Variants of a nanobody against a Cytophagales response regulatory domain

The starting design was a 119-residue nanobody (VHH) modelled against helices and adjoining loops of a response regulatory domain-containing protein from Cytophagales. All structures and binding outcomes described here were predicted by computation, and none was measured.

Target sequence: MSSKILIVEDDVVFCKLLTRFLSKNNFEVMDAQNGKDALELMDLNNFGQAILDYRLPDMNGVEILKKLKFKNPETKVLLITRFGDEEVAAEAKSAGADAFIAKPIDPDDLLKIIKSM

Starting design: QVQLQESGGGLVQAGGSLRLSCAASERSISDYTFGWYRQAPGKEREFVATILTSGSTNYADSVKGRFTISRDNAKNTVYLQMNSLKPEDTAVYYCAADDFLKIDFIIYWGQGTQVTVSS

Computed backbone of the complex, before any changes:
Amino acid sequence: MSSKILIVEDDVVFCKLLTRFLSKNNFEVMDAQNGKDALELMDLNNFGQAILDYRLPDMNGVEILKKLKFKNPETKVLLITRFGDEEVAAEAKSAGADAFIAKPIDPDDLLKIIKSM
Amino acid sequence: QVQLQESGGGLVQAGGSLRLSCAASERSISDYTFGWYRQAPGKEREFVATILTSGSTNYADSVKGRFTISRDNAKNTVYLQMNSLKPEDTAVYYCAADDFLKIDFIIYWGQGTQVTVSS
Repeated sequence: MSSKILIVEDDVVFCKLLTRFLSKNNFEVMDAQNGKDALELMDLNNFGQAILDYRLPDMNGVEILKKLKFKNPETKVLLITRFGDEEVAAEAKSAGADAFIAKPIDPDDLLKIIKSM
Repeated sequence: QVQLQESGGGLVQAGGSLRLSCAASERSISDYTFGWYRQAPGKEREFVATILTSGSTNYADSVKGRFTISRDNAKNTVYLQMNSLKPEDTAVYYCAADDFLKIDFIIYWGQGTQVTVSS
């Protein structure tokens, strides 16, 4: 099972901060800032975990979730949502999301979720 | 829209082998991720194996080391080699496809082929 984490987040500064944070906590991390780039990384790499923003410039993060689960149902997926967006969370849960975190993200909460997935 | 047709199922004794084939109707399958799923009576459909456009593969733990997924893009065909078959492998086996780099997730399913493993 791959220990690599895929992060898909269109805010470059935030995406790189998340990547650095998780790398410092001994995770192997690859990142993408849009759906197309994420799909290309997914074709070349096995990821044990993914952190996906729901809203991306070119696609819906739930579509990426579905493709990850089709490829391997054991890949654990954390979806980033907006506070109070229960409809997105329900859609993602129905599609197989394993966990959720709402912006603004508390780094300690993120790490607890990643370690427990 | 791709159409998928499975073949190669049948009755086999425990410990035996079968090779399933999935023929695709498209001119090229090079952009598709393929998978095999199976459904036993009274159970939900479960993942067996996938093969990506890159050739990378994934397997359910229950079949690792016994089953091998492969693809022949020139023949527009995907295979599942099943060795060391057990009675719990008895199921209808479905071929599935997704255009992996296309933004929308749409799965195309075959009609299924029955595999029965007798003790």

Residues are numbered sequentially along each chain, not by an antibody scheme. At the start, target F70 was surrounded by binder T33, Y37, A96, D98, F105 and I107. Target K67 formed a salt bridge with binder D98 and hydrogen bonds with the CDR3 backbone. CDR2 lay against target D43, K71 and N72, while binder F100, L101 and I103 covered target L39, E40, M42, D43 and M59. Each design below was made from, and compared with, the best design up to that point, called the parent.

1. T33->Y in CDR1 ranked level with the parent and was not kept. Threonine had rested on target F70; tyrosine did too, while also reaching target K71 and hydrogen bonding to target D43. Binder N58 lost its hydrogen bond to target N72, which may have offset these gains.

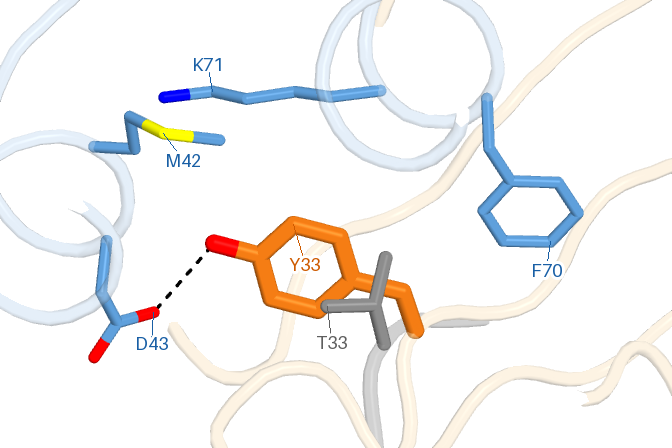
T33->Y near target M42, D43, F70 and K71, with the old side chain gray, the new one orange and target residues blue. Each close-up shows one of several predicted models, with close polar atoms joined by dashes; only those that persist from model to model count as bonds in the text.

2. The calculation strongly disfavored D98->F in CDR3. Aspartate had paired with target K67 and lain against target F70, whereas the variant could not be placed reliably. Losing the negative charge, adding a bulky ring, or both probably disrupted this site.

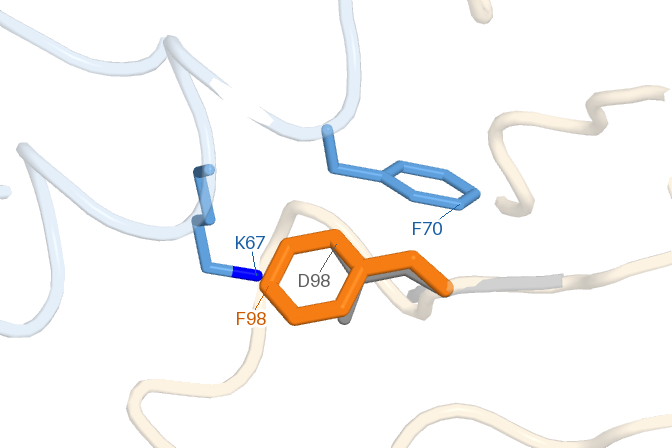
D98->F laid onto the parent's pose, beside target K67 and F70.

3. T53->Q in CDR2 scored about the same as the parent, which was retained. The threonine side chain had hydrogen bonded to target D43. Glutamine stayed against that residue and bonded through its backbone instead, apparently an even exchange.

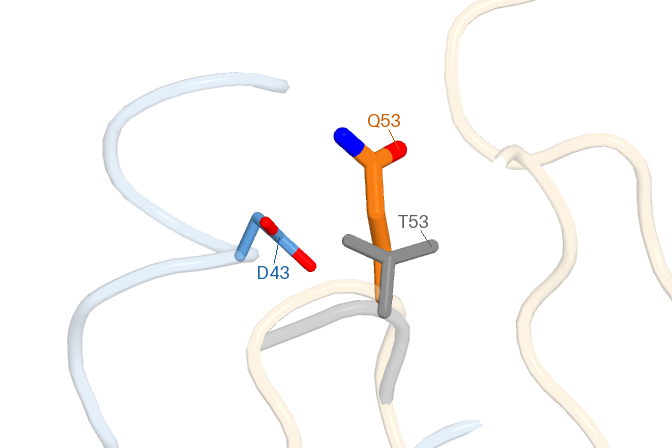
T53->Q beside target D43.

4. S56->Y in CDR2 and A97->L in CDR3 together ranked far lower. Tyrosine reached target L44 and N45, where serine had made no consistent contact, and position 97 only grazed target F70 before and after. These contacts did not explain the drop, and neither edit could be singled out.

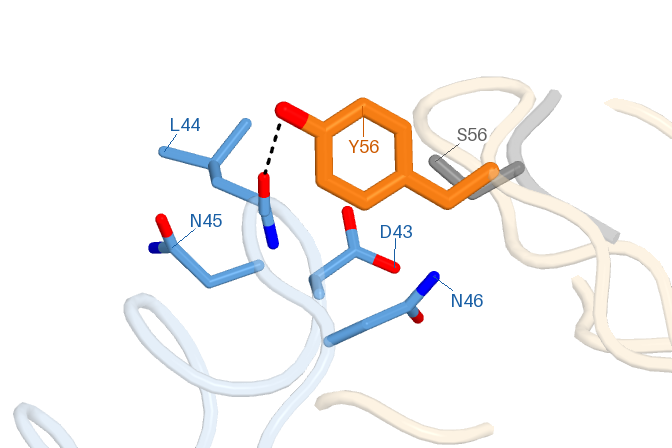
S56->Y with target D43, L44, N45 and N46.

5. With D99->A in CDR3, the ranking was essentially unchanged and the parent stood. Both residues hydrogen bonded to target K67 through the backbone, which suggested that the aspartate side chain contributed little.

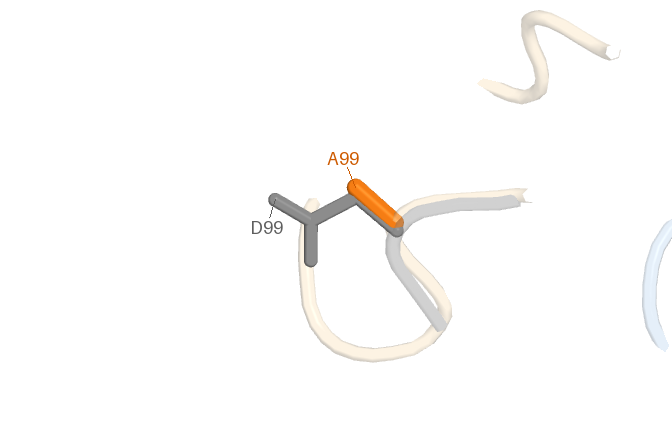
D99->A, with no target residue close enough to be drawn.

6. N58->D in CDR2 scored far below the parent. Asparagine had lain against target N72 and hydrogen bonded to it; with aspartate, the binding mode became uncertain. The side chains are similar in size, so the likely cause was replacing a neutral amide, which can donate hydrogen bonds, with a charged group that cannot.

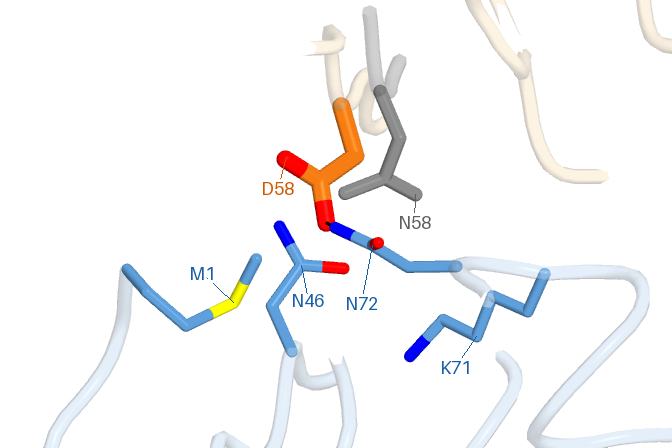
N58->D with target M1, N46, K71 and N72.

7. A97->R was heavily disfavored. Alanine had only brushed target F70, yet the arginine variant gave no dependable complex. Together with design 4, this suggested that position 97 had little room for a larger residue, perhaps because it helped shape the base of CDR3.

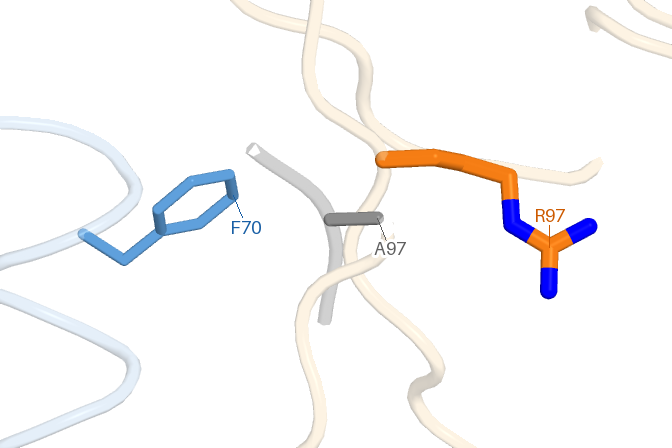
A97->R near target F70.

8. F100->P in CDR3 ranked higher, and this design became the parent. Phenylalanine had contacted target M42 and D43, with a backbone hydrogen bond to target K67, and proline kept only the D43 contact. The contacts therefore did not account for the gain, although proline may have stiffened the loop in a suitable shape.

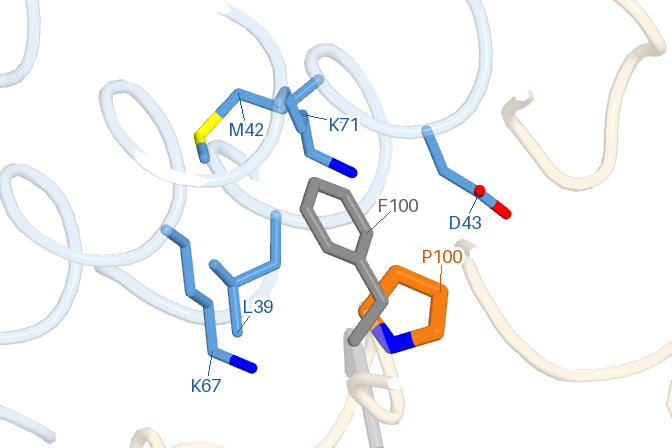
F100->P among target L39, M42, D43, K67 and K71.

9. The CDR2 pair L52->Y and N58->T scored far below the new parent. In that parent, L52 touched the target only lightly, while N58 hydrogen bonded to target N46, N72 and the K71 backbone. The variant had no reliable placement. Threonine may have been too short for those bonds, or tyrosine too large for its site.

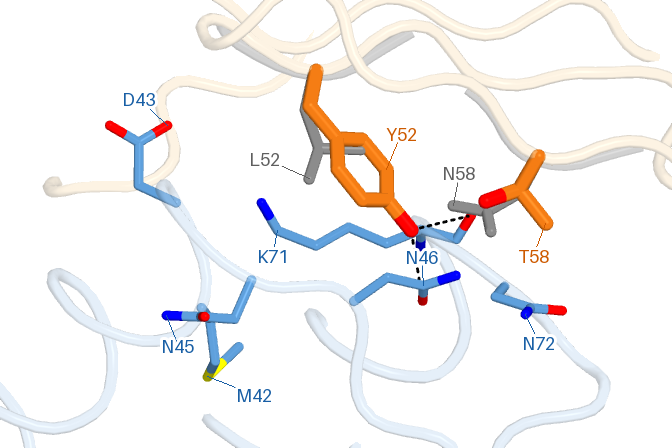
L52->Y and N58->T with target M42, D43, N45, N46, K71 and N72.

10. L101->P in CDR3 ranked much lower. Leucine had lain across target L39, E40 and D43, but proline made no consistent contact, and binder D99 and K102 lost their backbone hydrogen bonds to target K67. Here proline probably both removed useful packing and distorted the loop.

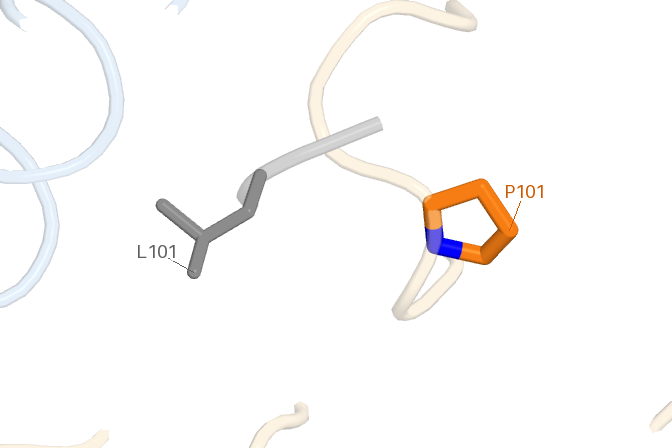
L101->P with the parent binder laid onto the new pose and no target residue near enough to be drawn.

11. F34->V in CDR1 with I103->L in CDR3 was favored by the calculation, and both edits were carried forward. Position 34 had no stable target contact in either form. Leucine kept isoleucine's contact with target M59 and added target K36, while the backbone of binder D104 gained a hydrogen bond to target K67. Leucine's different branching may have fitted this surface better, but an indirect effect of V34 was also possible.

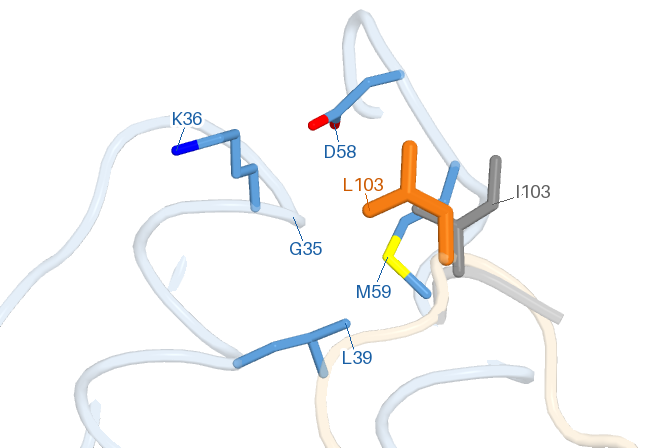
I103->L with target G35, K36, L39, D58 and M59.

12. Combining N58->P with D98->N gave a design that ranked far lower. Its complex could not be modelled with confidence. Proline lacks the amide that had bonded to target N72 and the K71 backbone, and asparagine lacks the charge that had paired with target K67, so either edit could have been responsible.

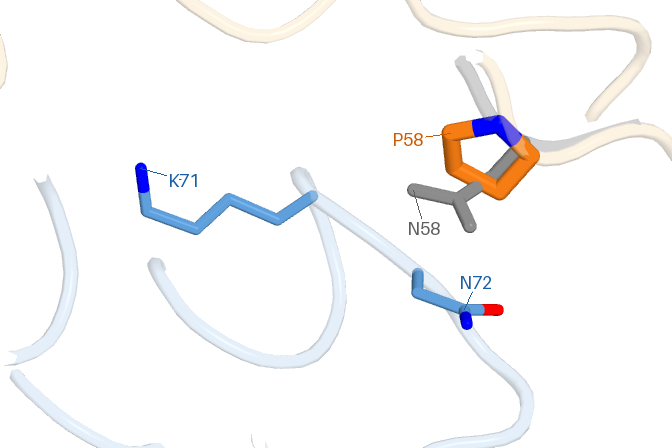
N58->P laid onto the parent's pose, beside target K71 and N72.

13. L52->F scored below the parent. Phenylalanine kept leucine's contact with target K71 and added target N46, but binder T33 lost contact with target K71, and binder L101 with target D43. Hydrogen bonds were also gained elsewhere, so the contacts gave no clear explanation; the ring may simply have fitted less well.

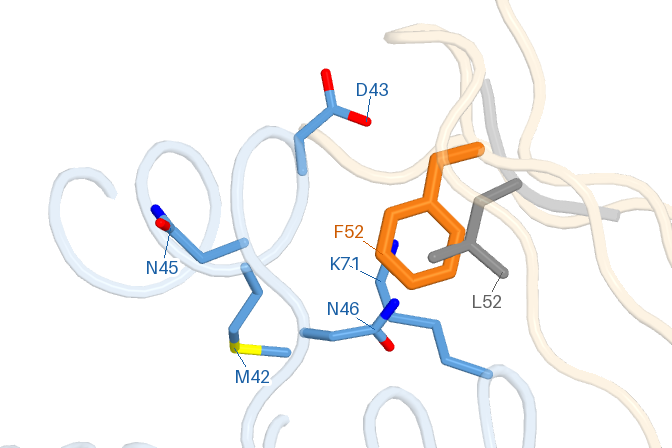
L52->F with target M42, D43, N45, N46 and K71.

14. The calculation was indifferent to D104->P in CDR3, and the edit was not kept. Aspartate had made a backbone hydrogen bond to target K67, whereas proline only skimmed target E63. New hydrogen bonds from binder Y37 to the target F70 backbone and from binder N58 to target N46 may have compensated.

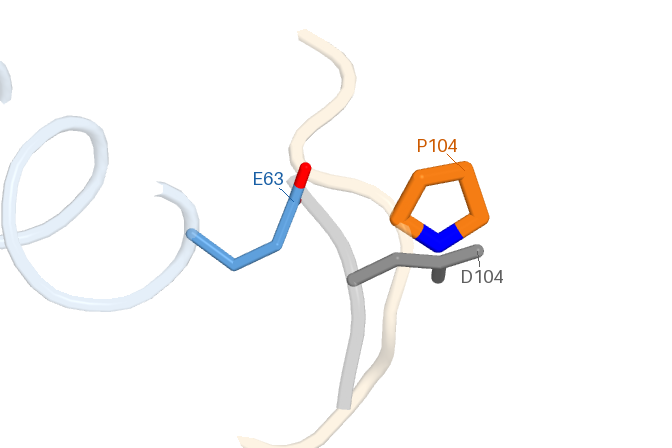
D104->P near target E63.

15. I107->W in CDR3 ranked far lower than the parent. Both side chains rested on target F70, and the mixed gains and losses elsewhere did not explain so large a fall. One possibility was that tryptophan crowded the other binder residues around that ring.

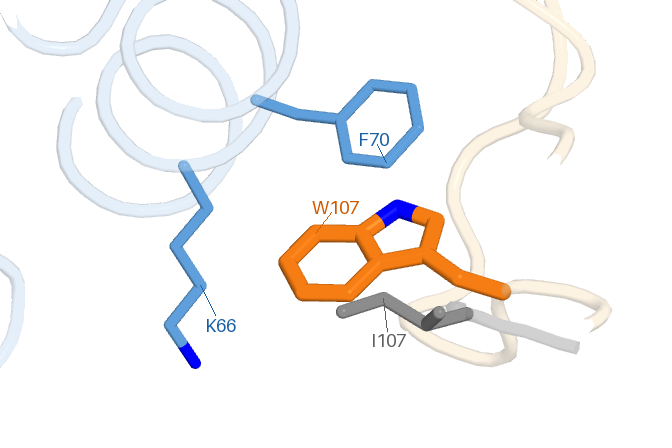
I107->W beside target K66 and F70.

16. S56->I together with D98->N was strongly disfavored. Serine had made only glancing contact with target N46, while aspartate had formed the salt bridge to target K67, and the variant's position on the target was uncertain. As in designs 2 and 12, the lost charge was a plausible cause.

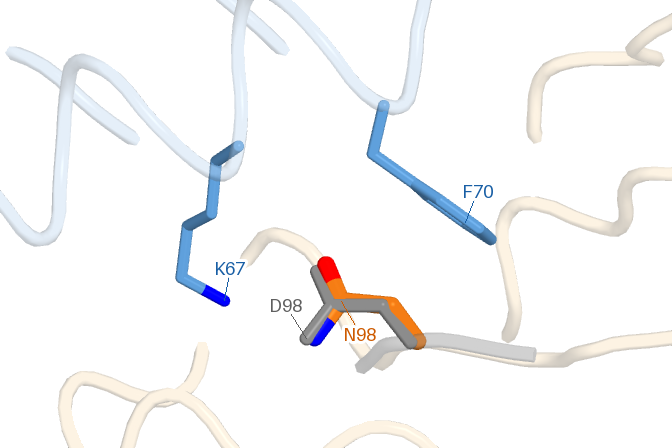
D98->N laid onto the parent's pose, with target K67 and F70.

17. S56->I alone scored above the parent and was kept. Where serine had hardly met the target, isoleucine packed against target L44 and N45, probably burying useful nonpolar surface. This result pointed to D98->N as the damaging edit in design 16. Tyrosine had reached the same target residues in design 4, but the accompanying A97->L left its own effect unknown.

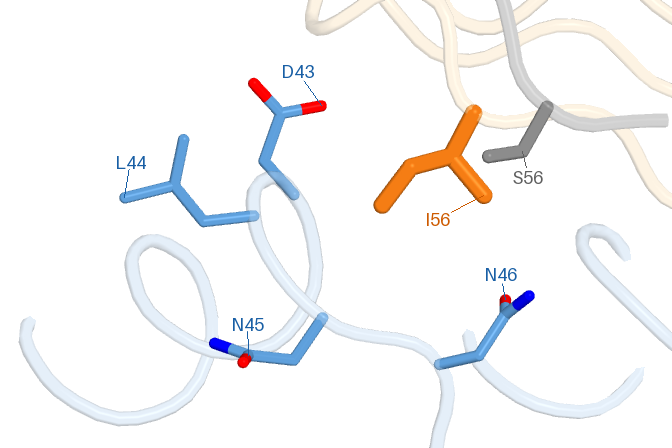
S56->I with target D43, L44, N45 and N46.

Design 17 was the best overall. It carried F34->V, S56->I, F100->P and I103->L, ranked far higher than the start, and had a confidently predicted interface.

Final design: QVQLQESGGGLVQAGGSLRLSCAASERSISDYTVGWYRQAPGKEREFVATILTSGITNYADSVKGRFTISRDNAKNTVYLQMNSLKPEDTAVYYCAADDPLKLDFIIYWGQGTQVTVSS

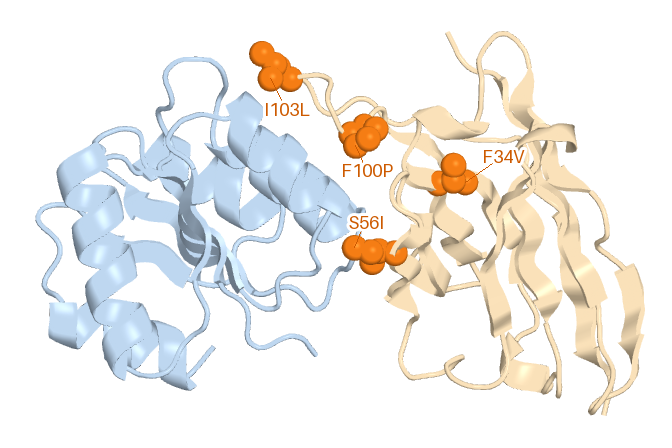
The final complex, with the target pale blue, the binder pale orange and the side chains that differ from the start as orange spheres.

Taken together, the predictions favored a binder that enclosed target F70 with T33, Y37, A96, F105 and I107, and that met target K67 with an aspartate at position 98 and hydrogen bonds from the CDR3 backbone. In CDR2, they favored the neutral amide of N58 against target N46, K71 and N72, leucine at position 52, and a branched nonpolar residue at position 56 against target L44 and N45. In CDR3, they favored proline at position 100 and leucine at position 101 over target L39 and E40. Leucine at position 103, on target M59, was favored together with binder V34 and was not tested alone.

Binder positions 33, 53, 99 and 104 tolerated the edits tried without a predicted gain. The predictions argued against removing the charge at position 98, replacing the amide at 58, putting proline at 101, and introducing bulkier side chains at 52, 97 or 107.